Scientist: The target is 6-carboxy-5,6,7,8-tetrahydropterin synthase from an Acidobacteriota bacterium, possibly one domain of it: MRFTICSSFLATHRIRIDVDGTLEPMHAHNWRIGAFLTVPENNMGAVSEAEAFLSEWVSRYDGNCLNDVAPFDAINPTAEEVARALADEITDSVPKATVECIEVGEAAGFSAIYWPEAK

The starting binder is a nanobody, numbered sequentially along its chain: EVKLVESGGGLVQPGGSLRLSCAASGSLSSFLLMGWYRQTPGKQRDLVADILIKGSKNYGDSVKGRFTISRDNTKNTVYLQMNSLKPEDTAVYYCYGLSADDTEYWGQGTQVTVSS

Co-folded model of the target and the binder:
Amino acid sequence: MRFTICSSFLATHRIRIDVDGTLEPMHAHNWRIGAFLTVPENNMGAVSEAEAFLSEWVSRYDGNCLNDVAPFDAINPTAEEVARALADEITDSVPKATVECIEVGEAAGFSAIYWPEAK
Amino acid sequence: EVKLVESGGGLVQPGGSLRLSCAASGSLSSFLLMGWYRQTPGKQRDLVADILIKGSKNYGDSVKGRFTISRDNTKNTVYLQMNSLKPEDTAVYYCYGLSADDTEYWGQGTQVTVSS
């Protein structure tokens, strides 16, 4: 059974752009998250777990700077890396759910889609 | 239209204190980040302090322990308490705001002068 869970949060970020550690200016976005998931048929427990996980996950970043909150204190907080980090954490924390893709939008007309490898 | 309006600048002796205030006018619901920069003639603007909507604070190294930033989210207002002022703190202080739609706002600046 395929289902989609969506959430959003308001956060700032700065991108690290070169070998000398120069940072881009601080940017603010309404980050829009779409998680496209598959669960076993009639497993409403897995759906509930995925929803609860996403709610907790976004609460870590809402109203914060991504660069100050793990894992983005070490990983460059691009939309692609945000999508990858969420996909990995759902896979680890909601084992009955399979991540098909994660979509992360940070501005109108711009989004990243992360497709984990099949398996 | 949103404008940032500073107040509280002026002339003070070394070791003195000032409190800067900056209020947003207009109907913007909130800034994710508010803060203060300062500039001396011939130099770039330097971060003095900033504060996120949830209260996380960041300070420039030269002001840590002497300056305290705070904000009142219900008034869209940011404050800078400046204690133990030194001649090196003499500058134009600019209010800064970053809105959720990634728009930067700057105040017109207020002069702080620390001299004996």
């Amino acid at each position: 059974m395929r289902f989609t869970i969506c959430s959003s949060f308001l956060a700032t970020h700065r991108i690290r752009i070169d070998v000398d550690g120069t940072l881009e200016p601080m940017h603010a976005h309404n980050w829009r998250i779409g998680a496209f998931l598959t669960v076993p048929e009639n497993n409403m427990g897995a759906v509930s777990e995925a929803e609860a996980f996403l709610s907790e996950w976004v609460s870590r970043y809402d109203g914060n700077c991504l660069n100050d909150v793990a894992p983005f204190d070490a990983i460059n907080p691009t939309a692609e890396e945000v999508a990858r980090a969420l996909a990995d954490e759902i896979t680890d924390s909601v084992p009955k759910a399979t991540v098909e893709c994660i979509e992360v939008g940070e501005a109108a007309g711009f989004s990243a889609i992360y497709w984990p490898e099949a398996k | 239209e949103v404008k940032l309006v500073e107040s509280g600048g002026g002339l003070v002796q070394p070791g003195g204190s000032l409190r800067l205030s900056c209020a947003a006018s207009g109907s913007l619901s909130s800034f994710l980040l508010m803060g203060w920069y300062r500039q001396t003639p011939g130099k770039q603007r330097d971060l003095v302090a900033d504060i996120l909507i949830k209260g996380s604070k960041n300070y420039g190294d030269s002001v840590k322990g002497r300056f305290t930033i705070s904000r009142d989210n219900t008034k869209n207002t940011v404050y800078l308490q400046m204690n133990s002022l030194k001649p090196e703190d003499t500058a134009v202080y600019y209010c800064y705001g970053l809105s959720a739609d990634d728009t930067e706002y700057w105040g017109q600046g207020t002069q702080v002068t620390v001299s004996s």

Colleague: All the structures and binding effects here are computed predictions, not measurements.

Scientist: In the first trial, how does the replacement p.Ser56Ile change binding?

Colleague: It erodes predicted binding. The binder's Ser56, in CDR2, has no steady contact with the target, and the isoleucine variant cannot be placed reliably, so the contacts don't explain the drop. The starting design remains the parent sequence, the best so far.

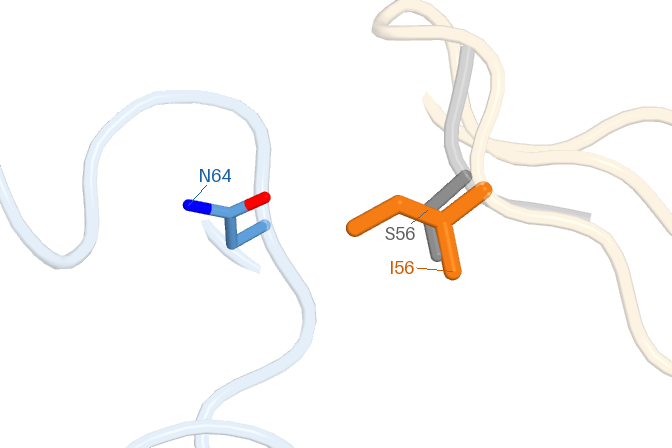
The binder's p.Ser56Ile near target Asn64, with the old side chain gray, the new one orange and target residues blue. Dashes in these pictures mark polar contacts in a single prediction; the discussion ignores those that don't recur across predictions.

Scientist: Does p.Leu33Ser hurt or help?

Colleague: It hurts, in the prediction. The binder's Leu33, in CDR1, only grazes target Met26. Serine is smaller and polar, but with the variant's position uncertain, I can't say that losing this contact is the cause. Leucine stays.

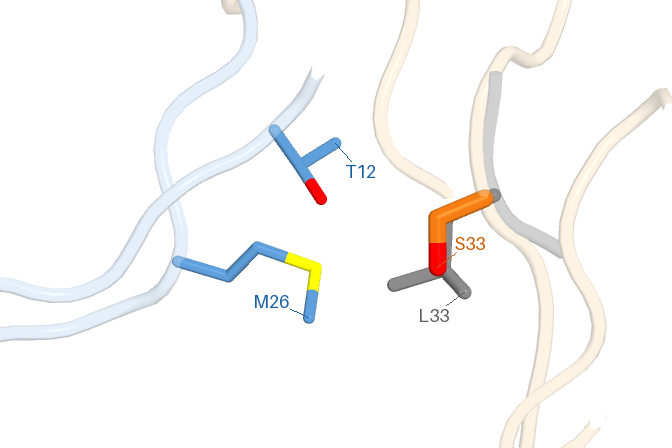
The binder's p.Leu33Ser with target Thr12 and Met26.

Scientist: How does binding shift, if at all, with p.Leu33Ser/p.Ile53Leu/p.Ser56Ile?

Colleague: Predicted binding shifts far downward. This combines the previous replacements with a change to the binder's Ile53, which rests against target Gly63 from CDR2. No dependable binding arrangement emerges, and the trial can't separate the effect of Leu53 from the others. The parent sequence is unchanged.

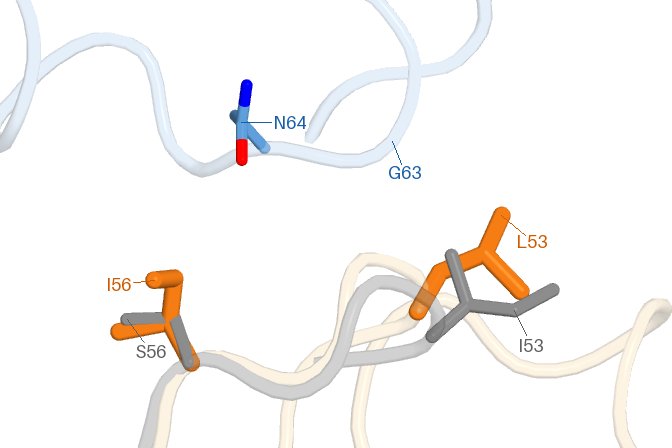
The binder's p.Ile53Leu and p.Ser56Ile by target Gly63 and Asn64, with the variant laid onto the parent's pose.

Scientist: Does p.Asp102Tyr strengthen or weaken the complex?

Colleague: It weakens the modelled complex greatly. The binder's Asp102, in CDR3, nestles against target His27 and Ala28, hydrogen bonding to the histidine and to the alanine's backbone. The tyrosine variant has no trustworthy placement. I infer that a large ring can't stand in for a compact carboxylate accepting those bonds, so aspartate stays.

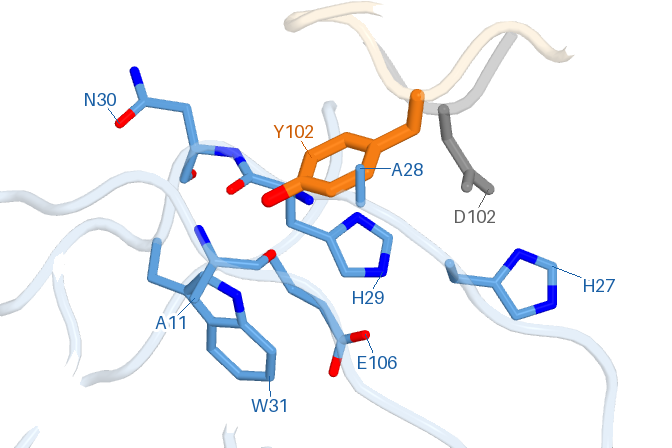
The binder's p.Asp102Tyr near target His27, Ala28 and His29, with the variant laid onto the parent's pose.

Scientist: With p.Asp101Ser, does the binder become less sticky toward the target?

Colleague: Yes, it is predicted to be less sticky. The binder's Asp101 only brushes target Ala28, and the serine variant's docking is uncertain. Aspartate might help shape CDR3, but so faint a contact doesn't explain the loss. We keep Asp101.

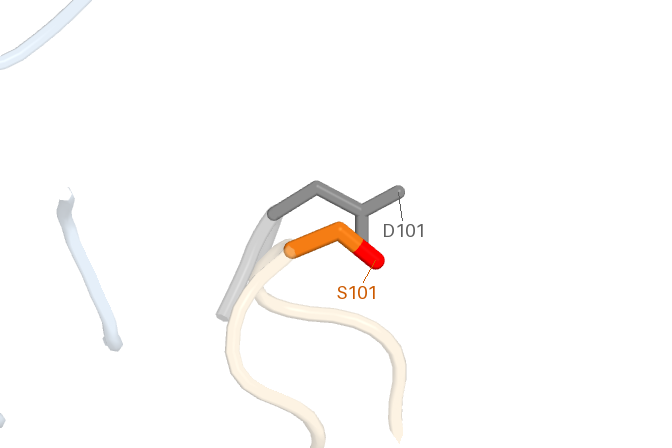
The binder's p.Asp101Ser, with no target residue close enough to be drawn.

Scientist: What does p.Leu52His/p.Ala100Phe/p.Asp102Thr do to binding?

Colleague: It sharply erodes predicted binding. In the parent sequence, Leu52 of CDR2 lies against target Asn64 and Cys65, Ala100 of CDR3 meets target Leu10, and Asp102 makes its hydrogen bonds. The variant introduces rings and removes the carboxylate, and it finds no convincing fit. Any of these could be responsible, and none is kept.

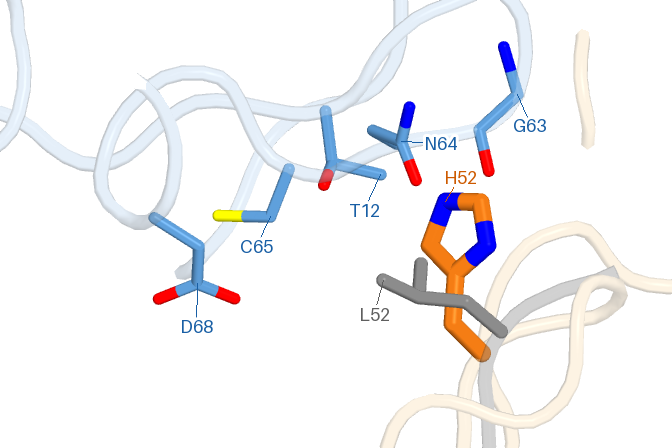
The binder's p.Leu52His near target Gly63, Asn64 and Cys65.

Scientist: Does p.Leu52Ser/p.Ser99Pro/p.Glu104His help or hurt?

Colleague: It helps in the prediction, and this variant becomes the parent sequence. The binder's Ser52 gives up leucine's contact with target Cys65 but stays against target Asn64 and now hydrogen bonds to it. In CDR3, Pro99 skims target Ala28 just as serine did, while His104 hydrogen bonds to the backbone of target Met26, where glutamate had no steady contact.

The binder's Leu98 also gains contact with target Thr12, although its Asp50 now sits near target Asp68, a potentially repulsive pairing. The new hydrogen bonds are plausible contributors, but no single replacement can take the credit.

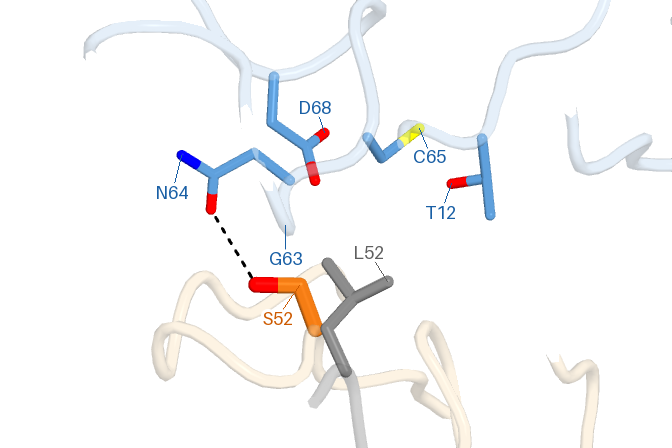
The binder's p.Leu52Ser near target Asn64, Cys65 and Asp68.

Scientist: On this parent sequence, which way does binding shift with p.Asp102Tyr?

Colleague: Far downward, by the prediction. The binder's Asp102 still bonds to target His27 and the Ala28 backbone, and tyrosine again leaves the complex without a reliable structure. A large loss in both backgrounds suggests a local need for that small acceptor. Aspartate stays.

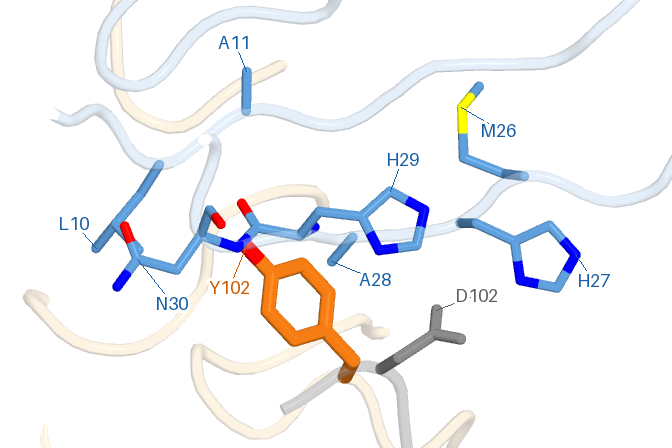
The binder's p.Asp102Tyr near target Met26, His27 and Ala28, with the variant laid onto the parent's pose.

Scientist: Is the complex stronger or weaker with p.His104Tyr?

Colleague: Much weaker, as modelled. The binder's His104 hydrogen bonds to the backbone of target Met26, whereas the tyrosine variant can't be positioned with confidence. Tyrosine can donate a hydrogen bond too, but its hydroxyl lies farther out than histidine's ring nitrogens, so the reach may be wrong. Histidine is retained.

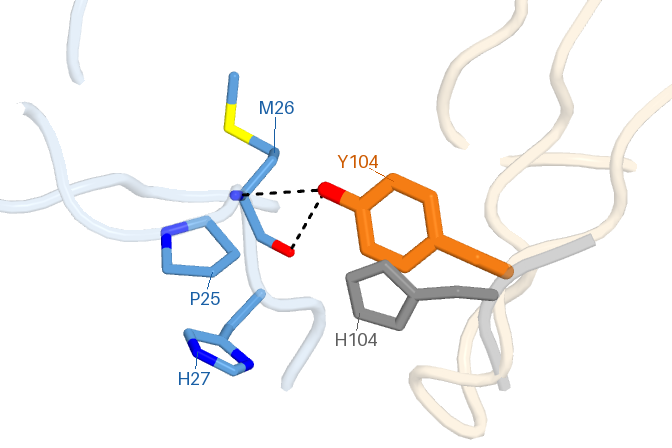
The binder's p.His104Tyr with target Pro25, Met26 and His27.

Scientist: Does p.Leu32Phe make the binder less sticky?

Colleague: Yes, far less sticky in the prediction. The binder's Leu32, in CDR1, lies along a target strand at Leu10, Ala11 and Thr12. With phenylalanine, no credible arrangement appears. Both are hydrophobic, so I suspect the larger, rigid ring fits this surface poorly. Leucine stays.

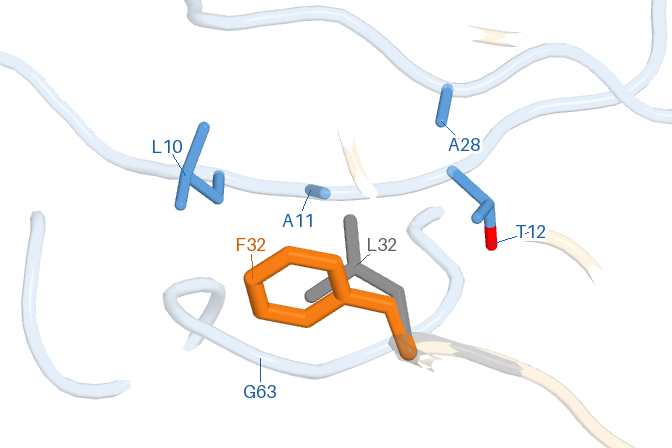
The binder's p.Leu32Phe with target Leu10, Ala11 and Thr12.

Scientist: How does p.Ser56Ile change binding in the current parent sequence?

Colleague: It boosts predicted binding and is carried forward. Here the binder's Ser56 lightly touches target Asn64 and Asp68, while isoleucine settles firmly against Asn64. The binder's Ile53 also gains a backbone-to-backbone hydrogen bond with target Gly63.

This same replacement hurt the starting design, where position 56 had no steady contact. The changes adopted since may have brought CDR2 to where the extra bulk is useful.

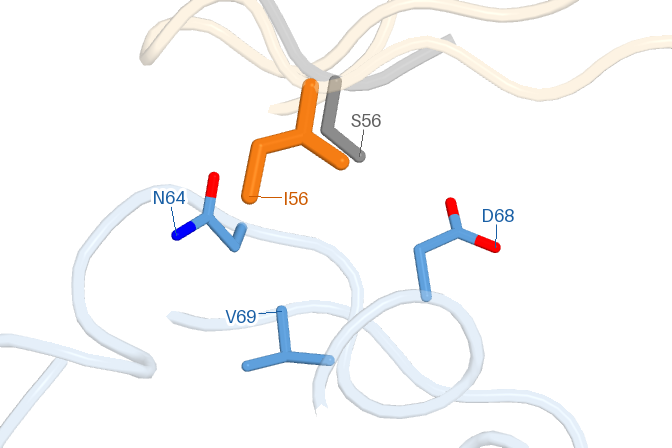
The binder's p.Ser56Ile with target Asn64, Asp68 and Val69.

Scientist: Does p.Ser52Ala hurt or help?

Colleague: It is predicted to hurt. Without the hydroxyl, binder position 52 loses its hydrogen bond to target Asn64 and only skims target Gly63, Asn64 and Cys65. The backbone bond from binder Ile53 to target Gly63 disappears too. This isolates the hydroxyl and suggests that it helps seat the loop, so serine stays.

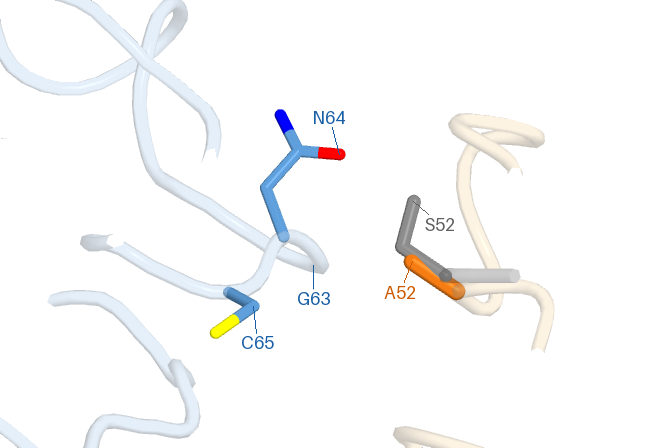
The binder's p.Ser52Ala with target Gly63, Asn64 and Cys65.

Scientist: Does binding shift with p.Leu33Ser in this background?

Colleague: Predicted binding hardly shifts. The binder's Leu33 now rests against target Met26, and serine does too. Binder Asp50 gains a salt bridge with target Arg14, while binder Ile53 loses its backbone bond to target Gly63, and these may offset each other. The earlier penalty evidently depends on context, but with no gain, the parent sequence keeps leucine.

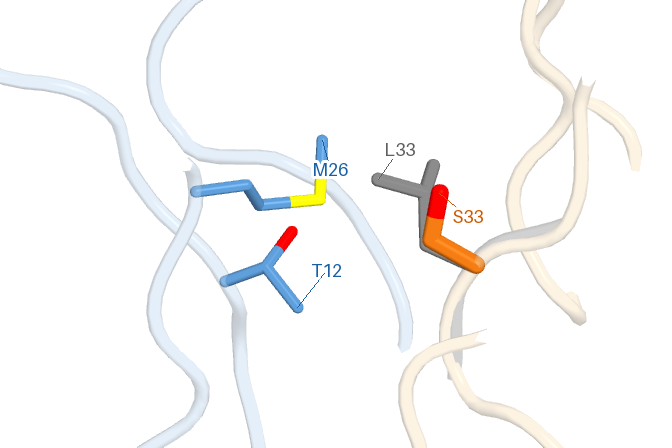
The binder's p.Leu33Ser with target Thr12 and Met26.

Scientist: Does p.Ile56Pro strengthen or weaken the complex?

Colleague: It weakens the predicted complex. Where the binder's Ile56 presses against target Asn64, proline only grazes Asn64 and Asp68. The binder also loses Ser52's hydrogen bond to target Asn64, Lys54's contact with that residue, and Ile53's backbone bond to target Gly63. Proline restricts the backbone and lacks an amide hydrogen, so it probably distorts CDR2. Isoleucine stays.

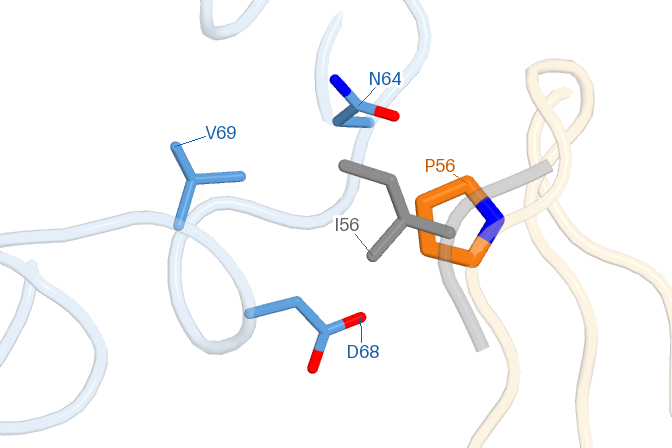
The binder's p.Ile56Pro with target Asn64, Asp68 and Val69.

Scientist: Is the binder less sticky with p.Leu32Trp/p.Ile53Thr/p.Asp102Ala?

Colleague: Yes, it is expected to be far less sticky, and its placement is unreliable. Tryptophan enlarges the residue lying along target Leu10 to Thr12, threonine puts a smaller polar group by target Gly63, and alanine can't make aspartate's side-chain bonds to target His27 and Ala28. The loss agrees with earlier trials at binder positions 32 and 102, but can't be divided among the replacements. All are dropped.

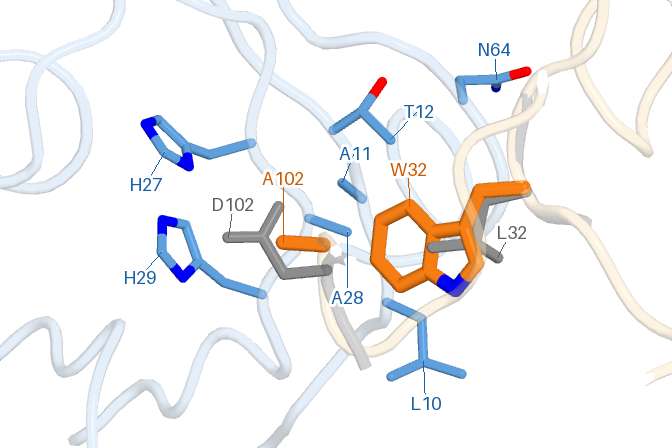
The binder's p.Leu32Trp and p.Asp102Ala near target Leu10, Thr12, His27 and Ala28, with the variant laid onto the parent's pose.

Scientist: What is the effect of p.Ile53Leu alone?

Colleague: It boosts predicted binding, giving a new parent sequence. The binder's Leu53 keeps isoleucine's side-on contact and backbone hydrogen bond with target Gly63, and neighboring binder Lys54 gains its own backbone bond to that glycine. Leucine branches farther from the main chain, which may let the backbones align better. Its presence in an earlier losing combination was therefore a poor guide to its effect here.

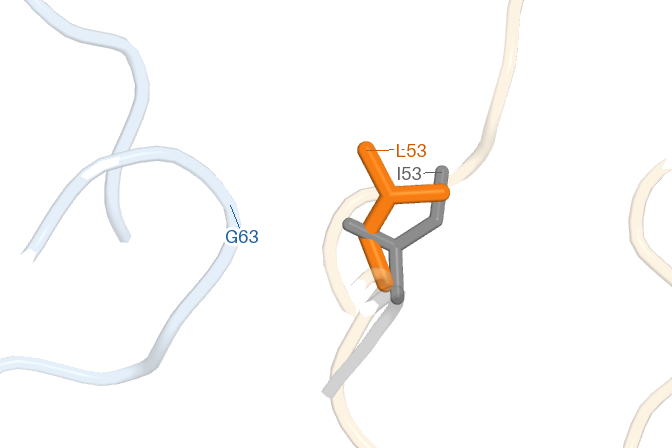
The binder's p.Ile53Leu with target Gly63.

Scientist: Does p.Tyr96Val help or hurt?

Colleague: It hurts badly in the prediction. The binder's Tyr96, at the base of CDR3, makes only glancing contact with target Met26, and valine makes no steady contact. That seems too little to explain so large a loss. The ring may support the nanobody's own structure, though that is conjecture. Tyrosine stays.

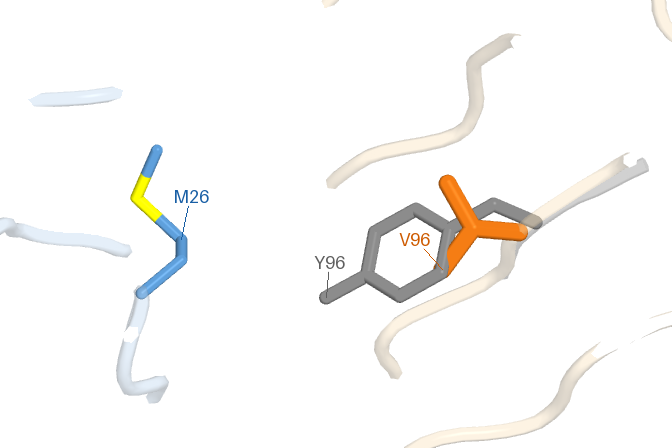
The binder's p.Tyr96Val with target Met26.

Scientist: Which design is best overall?

Colleague: The one carrying p.Leu52Ser/p.Ile53Leu/p.Ser56Ile/p.Ser99Pro/p.Glu104His. It is predicted to bind far better than the starting design, with a confidently modelled interface.

Its sequence is: EVKLVESGGGLVQPGGSLRLSCAASGSLSSFLLMGWYRQTPGKQRDLVADISLKGIKNYGDSVKGRFTISRDNTKNTVYLQMNSLKPEDTAVYYCYGLPADDTHYWGQGTQVTVSS

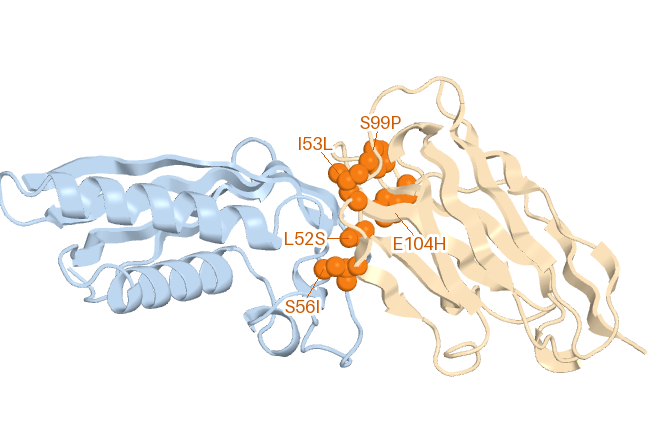
The whole final complex, with the target pale blue, the binder pale orange and the side chains that differ from the start as orange spheres.

Scientist: What does this target want from a binder?

Colleague: Along target Met26 to Ala28, the predictions favor precisely sized hydrogen bonding partners: binder Asp102 for His27 and the Ala28 backbone, and binder His104 for the Met26 backbone. Around target Leu10 to Thr12, they favor modest hydrophobic side chains, with binder Leu32 along the strand, Ala100 against Leu10, and Leu98 spanning Thr12, Met26 and Ala28.

At the target's Asp62 to Asn64 loop, they favor a closely seated CDR2. That means a small hydroxyl at binder position 52, leucine at 53, and backbone bonds from Leu53 and Lys54 to target Gly63. Binder Ile56 adds useful bulk against target Asn64, but only in the later background. Binder Lys54 also bonds to the target's Asp62 backbone and binder Asn58 to target Asp68, though neither position was varied.

In the binder, the predictions argue against phenylalanine at 32, tyrosine at 102 or 104, alanine at 52 and proline at 56. They also favor keeping Tyr96 and Asp101, whose faint contacts understate the predicted cost of replacing them.